# Designing a minibinder against FliE

FliE is a protein of the bacterial flagellar hook-basal body complex. The version targeted here comes from the Terrabacteria group, and the sequence may represent a single domain. Its binding site is a largely hydrophobic, helical surface with charged residues along the edges.

Target sequence: MKINALPILQSNNHSLKTENENQNINFQDVFKETIEKVNGLQMEANQKSIDFALGGINAPDIHEVMISMEKASLALNLTIEIRNKLVEAYQEIMRMQV

Starting binder, 88 residues: MNKRKKIRILTIFLRILEDIADHKKKNPYISEIVELLAKLVLQVIIDFLQRKDRKARRIARELRKEADKNKGVEDYVDALRDAIEDLA

A model of the two together, with the target as the first chain:
């Protein structure tokens, strides 16, 4: 019996990564995509801050910079919160002896 | 797995999906991240259910349809609520 979706979050075993190019489990791929999107938002905020400081005709205003920074921060914090809730859910399920 | 355990486990994940949906309402400009996280939770549920009994695998198939159709977190919440009600 396997209740193993959360161990994928906690696993340091590299064999799952190297063997599973055609497997049904999409968790690691979706999580990687989520992290990449968060990183993209952080890079966008950084670029807008640079463009604001440099000025020019196409520079964003301060409100655009502030919004992009808030978006990146909220995205990161939510991602961490949900990961922690999934870990907690796994622990609760294990206590039920399923 | 008995249906009482199925309902309890699905309810744990439903609470997580509901929290994600609330973040979308409060912060609509991060909706792309919200939907990816909802899909992540749904994949965890599907993977768990695939290894159980015939009823659990049926629920997993319905949830996978929601994920493949690019439906939103609100639809995932509704699908999970329906699955719990059908078990009850």
């Amino acid at each position: 019996m396997k209740i193993n979706a959360l161990p994928i979050l906690q696993s340091n075993n590299h064999s799952l990564k190297t063997e599973n190019e055609n497997q049904n489990i999409n968790f690691q791929d979706v999580f990687k995509e989520t992290i990449e999107k968060v990183n993209g938002l952080q890079m966008e905020a950084n670029q807008k801050s640079i463009d604001f400081a440099l000025g020019g005709i196409n520079a964003p205003d301060i409100h655009e910079v502030m919004i992009s920074m808030e978006k990146a921060s909220l995205a990161l914090n939510l991602t961490i919160e949900i990961r922690n809730k999934l870990v907690e859910a796994y622990q609760e399920i294990m206590r039920m002896q399923v | 797995m008995n249906k009482r355990k199925k309902i309890r486990i699905l309810t744990i994940f439903l609470r997580i999906l509901e929290d994600i949906a609330d973040h979308k309402k409060k912060n609509p400009y991060i909706s792309e991240i919200v939907e990816l996280l909802a899909k992540l939770v749904l994949q965890v549920i599907i993977d768990f259910l695939q290894r159980k009994d015939r009823k659990a695998r049926r629920i997993a198939r319905e949830l996978r349809k929601e994920a493949d159709k690019n439906k939103g977190v609100e639809d995932y919440v509704d699908a999970l609520r329906d699955a719990i009600e059908d078990l009850a």

In the starting design, the binder's first helix ran along the target from L78 to V98. Its second helix lay against the target's F27 to K37 stretch and also reached L78, I82 and L86. All structures and binding effects described here are computed predictions, not experimental measurements.

## Trial 1: L36V + R51Q

L36V + R51Q left the predicted stability of the complex about the same, and the starting design was kept. In the binder's second helix, valine touched the target's E33, T34 and K37 just as leucine had, suggesting that a shorter hydrophobic side chain can cover this patch. Neither arginine nor glutamine at position 51 had a steady target contact.

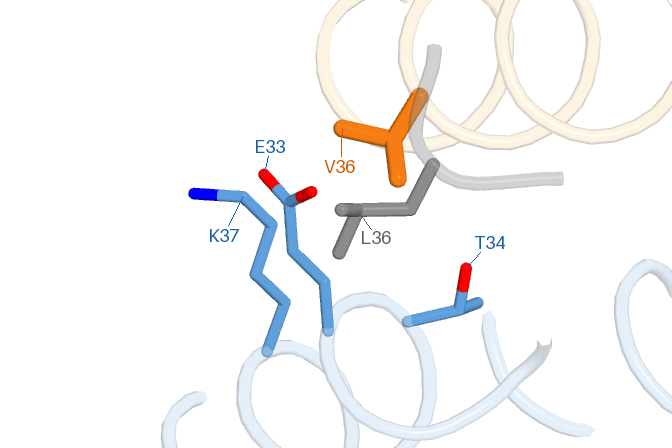
L36V beside the target's E33, T34 and K37, with the old side chain in gray, the new one in orange and target residues in blue. Dashes in these pictures mark polar contacts in a single prediction; the description keeps to bonds found in a majority of the models.

## Trial 2: K5R + I20N

The predicted effect of K5R + I20N was neutral, so neither was carried forward. Both sit in the first helix. Lysine had only grazed the target's tail, whereas arginine hydrogen-bonded to the M96 backbone and rested against V98. Asparagine kept isoleucine's contact with the target's I82, but the binder's I16 lost it. A new hydrogen bond may have offset a poorer hydrophobic match.

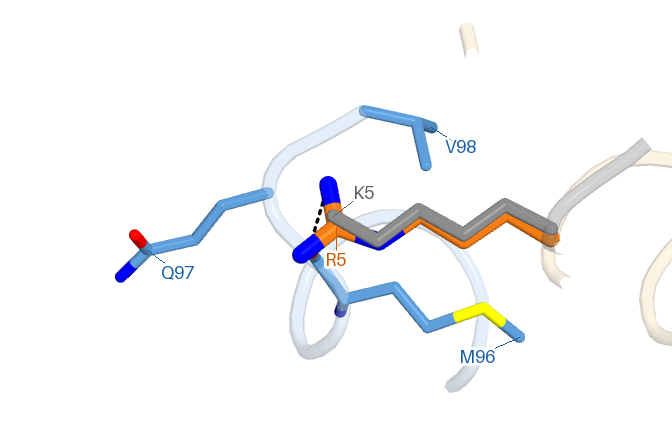
K5R with the target's M96, Q97 and V98.

## Trial 3: R8K + R51G

R8K + R51G made little predicted difference and was set aside. In the first helix, R8 had formed a salt bridge with the target's E92 and leaned on M96. Lysine retained only the M96 contact, so the salt bridge appeared dispensable in this pairing. Position 51 still had no steady partner.

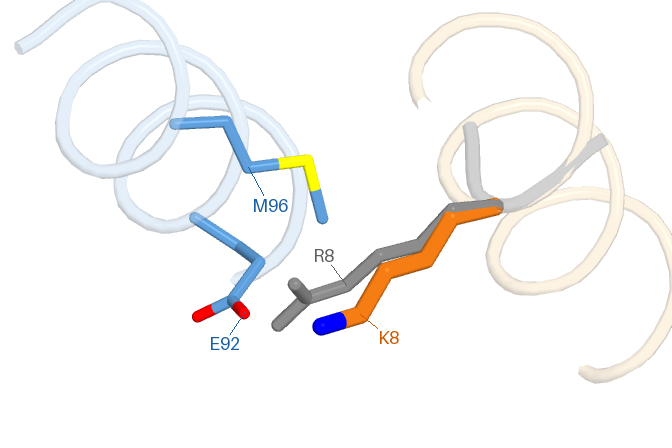
R8K with the target's E92 and M96.

## Trial 4: K52N + R64K

With K52N + R64K, predicted stability again held level, and the starting design stayed. Neither the loop position 52 nor position 64 in the third helix steadily touched the target, before or after. Elsewhere, the binder's Y29 lost its contacts with the target's K71 and L74 without an evident penalty.

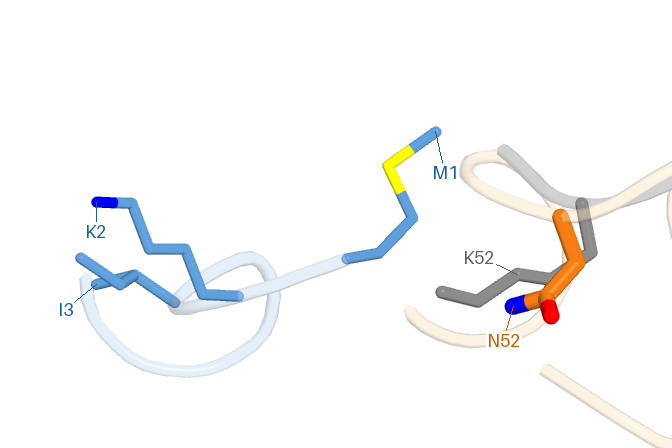
K52N with the target's M1, K2 and I3.

## Trial 5: L40A

L40A was predicted to stabilize the complex and became the best design so far. Leucine in the second helix had pressed against the target's F27, V30 and F31. Alanine kept V30 and F31, while the binder's L37 gained a contact with F31.

Leucine may have been too bulky for this spot, with alanine letting the helices settle together more comfortably. Because the substitution came alone, the predicted gain can be assigned to it.

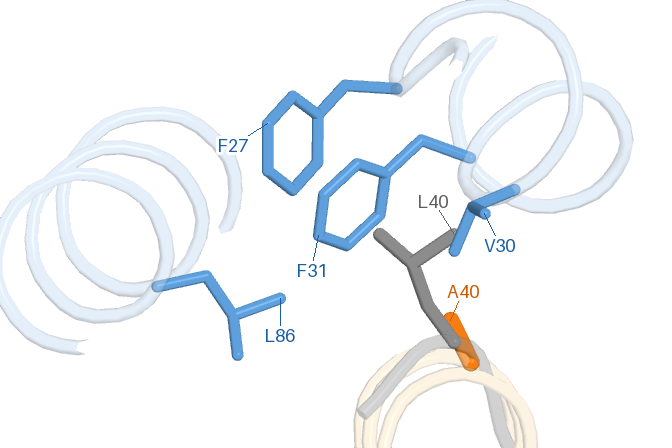
L40A with the target's F27, V30, F31 and L86.

## Trial 6: Y29Q + V41T

Y29Q + V41T had a positive predicted effect, and both substitutions joined the best design so far. In the loop between the first two helices, tyrosine had rested on the target's K71 and L74, which glutamine only brushed. The neighboring binder residue I30 gained a contact with the target's A75. In the second helix, threonine, which is close to valine in shape, preserved the contact with the target's L86.

Removing the ring may have let the loop sit better, but the contacts do not reveal which substitution mattered.

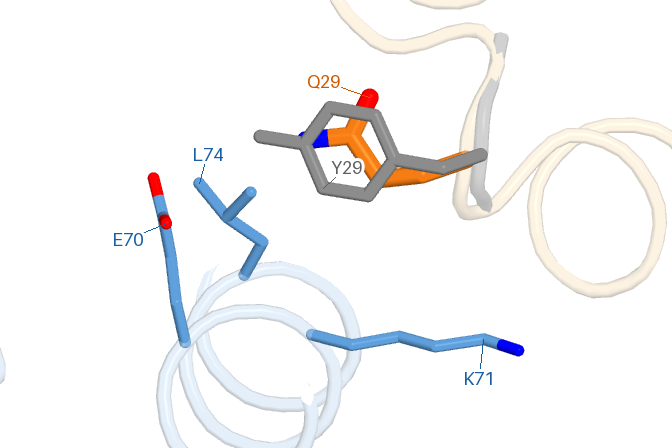
Y29Q with the target's E70, K71 and L74.

## Trial 7: L37I + K52T

L37I + K52T was predicted to destabilize the complex and was dropped. From the second helix, L37 had bridged the target's F31 and T34 on one side and L78, T79 and I82 on the other. Isoleucine held only the latter group. Position 52 also lost its faint contact with the target's V98, as the binder's F48 lost its own.

Isoleucine branches closer to the backbone than leucine, which may have kept it from spanning both target helices, though K52T could share the responsibility.

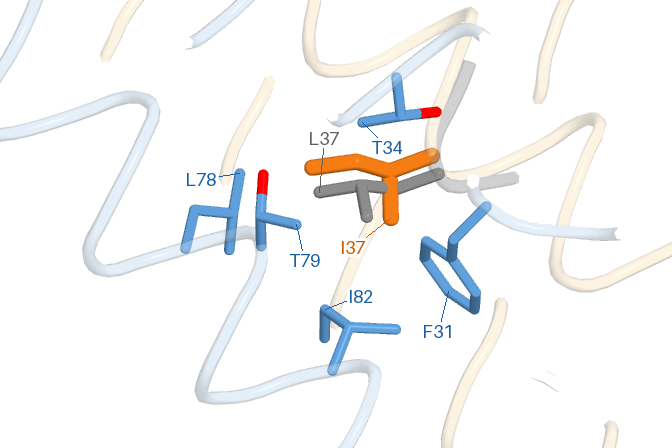
L37I with the target's F31, T34, L78, T79 and I82.

## Trial 8: I9V

Predicted stability barely moved with I9V, and isoleucine was retained. This first-helix residue had touched the target's I93, M96 and V98, while the shorter valine reached only I93. The binder's M1 and F48 also let go of V98, suggesting that packing against the very end of the target contributed little.

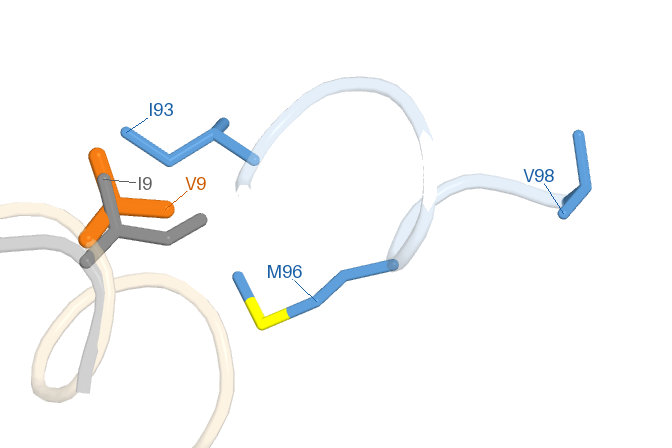
I9V with the target's I93, M96 and V98.

## Trial 9: M1W + L36T

The predicted effect of M1W + L36T was strongly negative, and the pair was discarded. At the binder's N-terminus, tryptophan touched the target's V98 as methionine had. Threonine kept leucine's contacts with the target's E33, T34 and K37.

These unchanged contacts do not explain the loss. Since valine had been tolerated at position 36, threonine's polar hydroxyl is one possible cause, and the bulky tryptophan is another.

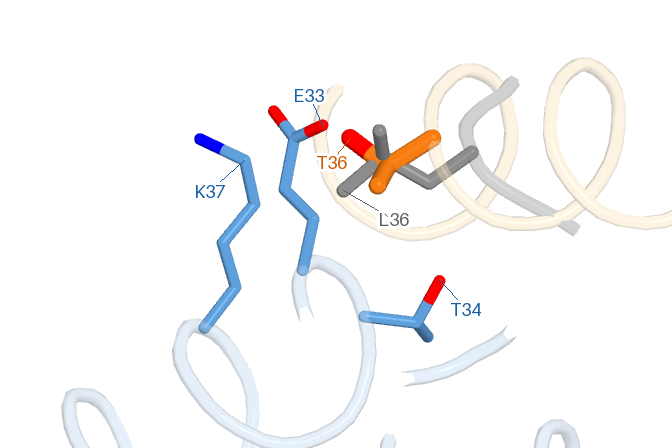
L36T with the target's E33, T34 and K37.

## Trial 10: Q43L + D68N

Q43L + D68N was predicted to stabilize the complex, making it the best design so far. Q43, in the second helix, had no steady target contact, but leucine nestled against the target's I25, N26, F27 and V30. In the third helix, asparagine lightly touched the target's N24 and I25, where aspartate had made no lasting contact. The binder's K39 also picked up I25, and A40 picked up F27.

Covering this mostly hydrophobic patch with leucine is a plausible source of the gain, although removing the charge at position 68 may also have helped.

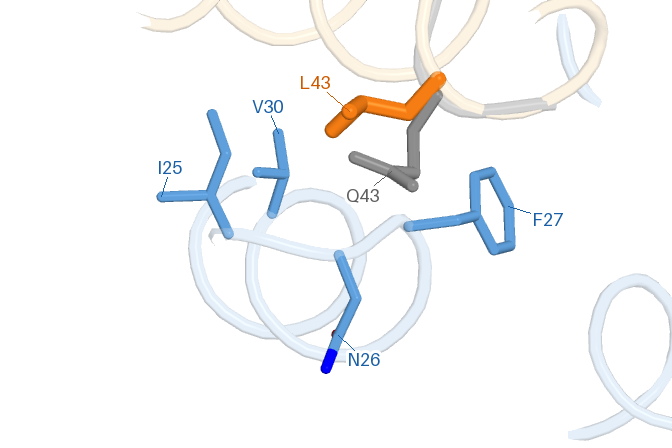
Q43L with the target's I25, N26, F27 and V30, with the old binder laid onto the new pose.

## Trial 11: L37E + R51Q

L37E + R51Q had a negative predicted effect and was not kept. Glutamate still touched the target's T34, L78 and T79 and added a hydrogen bond to T79, but it lost I82. Position 51 gave up a faint contact with the target's K2, and the salt bridge from the binder's R8 to the target's E92 disappeared.

One hydrogen bond probably could not repay the cost of placing a charge among hydrophobic residues. R51Q had been part of a neutral pair earlier, which points toward L37E without isolating it.

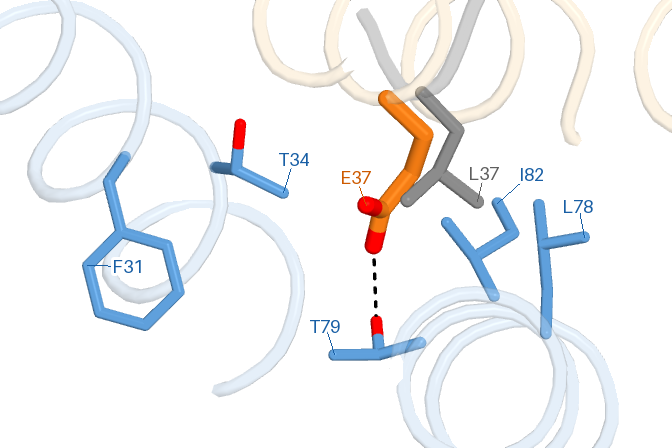
L37E with the target's F31, T34, L78, T79 and I82.

## Trial 12: I33T

I33T was predicted to be roughly neutral, leaving the best design so far unchanged. Near the start of the second helix, isoleucine had touched the target's K37, V38 and A75, while threonine kept only A75. This position seemed able to take a smaller, more polar side chain.

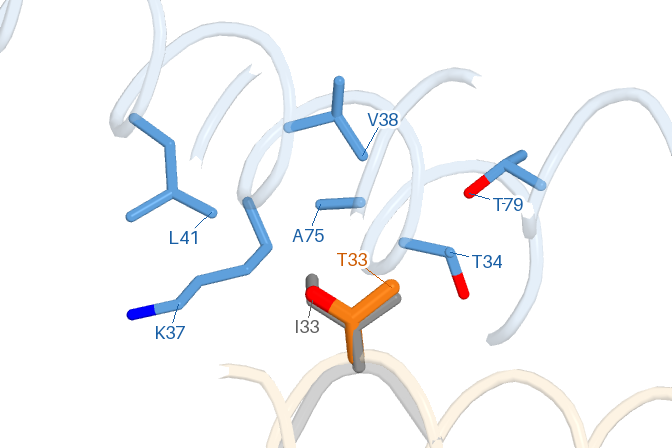
I33T with the target's T34, K37, V38, L41, A75 and T79.

## Trial 13: K39M + R51Y

K39M + R51Y brought no clear predicted change and was left behind. In the second helix, lysine had lain against the target's I25 and V30, and methionine kept only V30. Lysine's long carbon chain may already have supplied the hydrophobic contact available here. Tyrosine at position 51 found no steady partner.

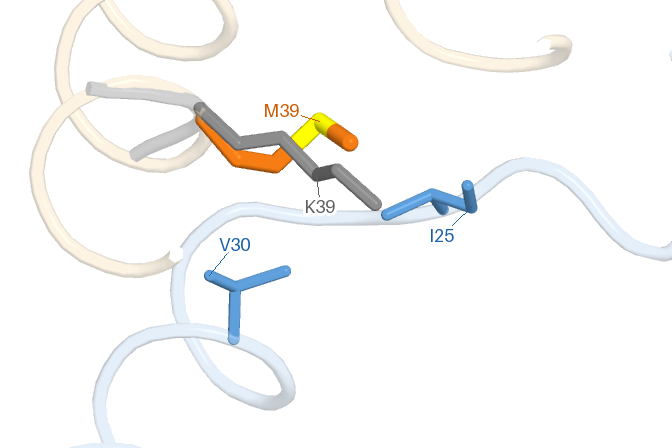
K39M with the target's I25 and V30.

## Trial 14: H23M + T41L

H23M + T41L was predicted to destabilize the complex sharply, so both were discarded. In the first helix, methionine extended histidine's contact with the target's L78 to include E81 and I82. Leucine at position 41, despite being larger than threonine, only grazed the target's L86. The binder's F13 lost L86 as well, and I33 lost the target's A75.

Valine and threonine had both fitted at position 41, so leucine's bulk may have disturbed the packing. The role of H23M cannot be separated out.

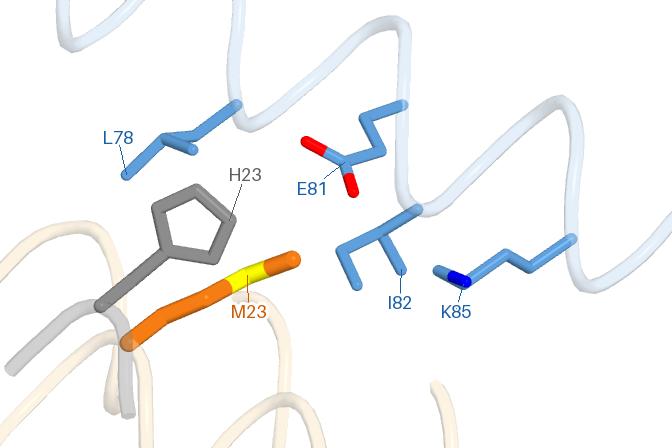
H23M with the target's L78, E81, I82 and K85.

## Trial 15: L36H + A67S

A large negative effect was predicted for L36H + A67S, which was not carried forward. Histidine kept the target's T34 and K37 but lost E33. In the third helix, serine gave up alanine's light touch on the target's I25. Nearby, the binder's K39 lost I25, L43 lost the target's N26, and R64 lost a hydrogen bond to the I25 backbone.

A looser hold on this target loop may account for the result. It also fits a preference for nonpolar side chains at position 36, although threonine and histidine each arrived with another substitution.

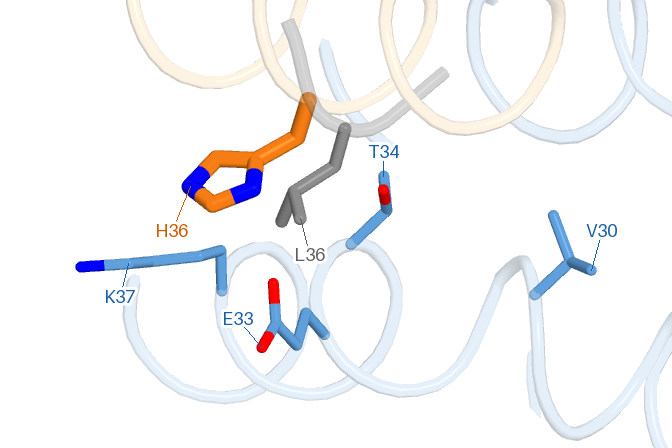
L36H with the target's V30, E33, T34 and K37.

## Trial 16: R51K + A88Q

R51K + A88Q left predicted stability essentially unchanged and was not adopted. Lysine lost arginine's faint contact with the target's K2, and the binder's C-terminal residue had no steady target contact as either alanine or glutamine. Both positions seemed peripheral to the interface.

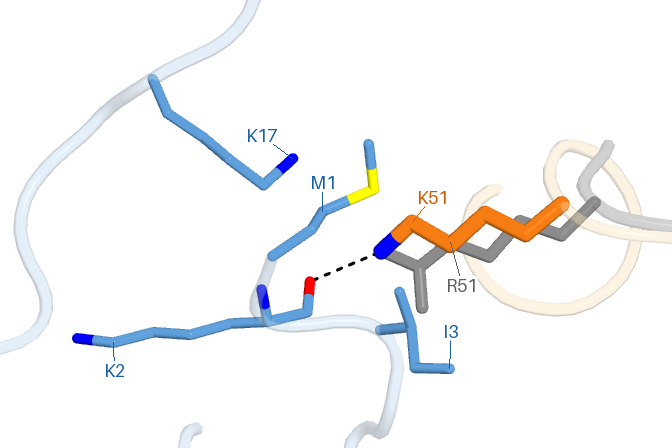
R51K with the target's M1, K2, I3 and K17.

## Trial 17: I12L

The predicted effect of I12L was negligible, and isoleucine stayed. In the first helix, it had touched the target's A89 and E92. Leucine kept only E92, while the binder's I16 regained the target's L86. Either hydrophobic shape appeared acceptable here.

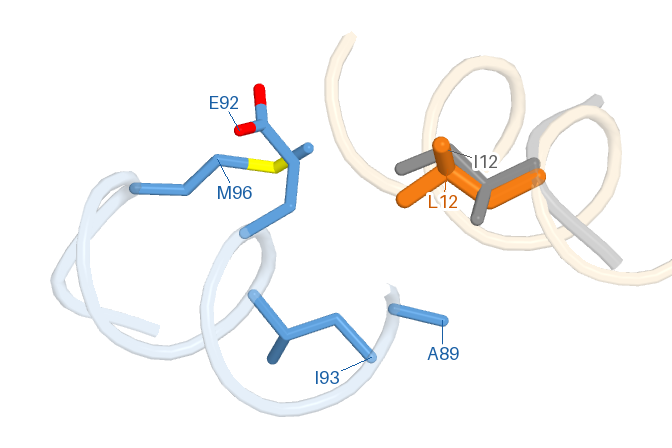
I12L with the target's A89, E92, I93 and M96.

## The final design

The best design overall came from trial 10 and carried Y29Q + L40A + V41T + Q43L + D68N. Its complex was predicted to be far more stable than the starting one, and the interface was modelled with confidence.

Final binder sequence: MNKRKKIRILTIFLRILEDIADHKKKNPQISEIVELLAKATLLVIIDFLQRKDRKARRIARELRKEANKNKGVEDYVDALRDAIEDLA

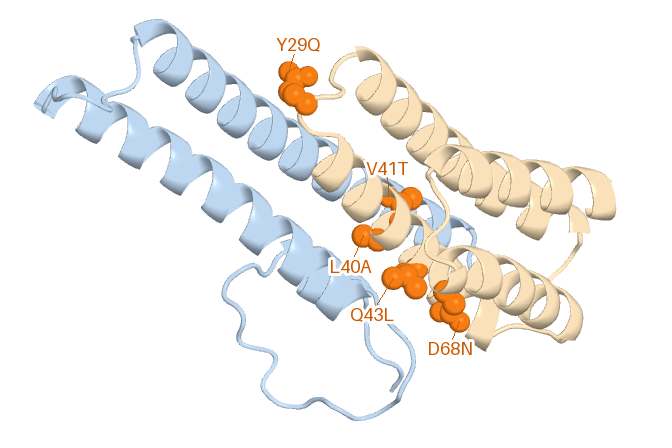
The whole final complex, with the target in pale blue, the binder in pale orange and side chains that differ from the start as orange spheres.

## What FliE wants from a binder

The predictions favor a hydrophobic face with carefully sized side chains, especially on the binder's second helix. They favor leucine at position 37, bridging the target's T34 and its L78 to I82 stretch, and a small alanine at 40 near the target's F27. Position 41 suits a compact threonine or valine against the target's L86. Leucine at 43 covers the target's I25, F27 and V30, and leucine or valine at 36 lies along its E33, T34 and K37.

On the first helix, hydrophobic residues at 9, 12, 13, 16 and 20 line the target from I82 to M96, with room for modest changes at 9 and 12. The binder's R8, D19 and E32 form salt bridges with the target's E92, K85 and K37, though none was shown to be essential. Glutamine can replace the ring at 29, and position 51 accepts varied side chains.

The predictions argue against polar residues at 36, isoleucine or glutamate at 37, and leucine at 40 or 41. Of these, only position 40 was tested alone, so the others remain inferences from paired substitutions. Overall, the predicted gains favored a good fit between helices over simply adding bulk or hydrogen bonds.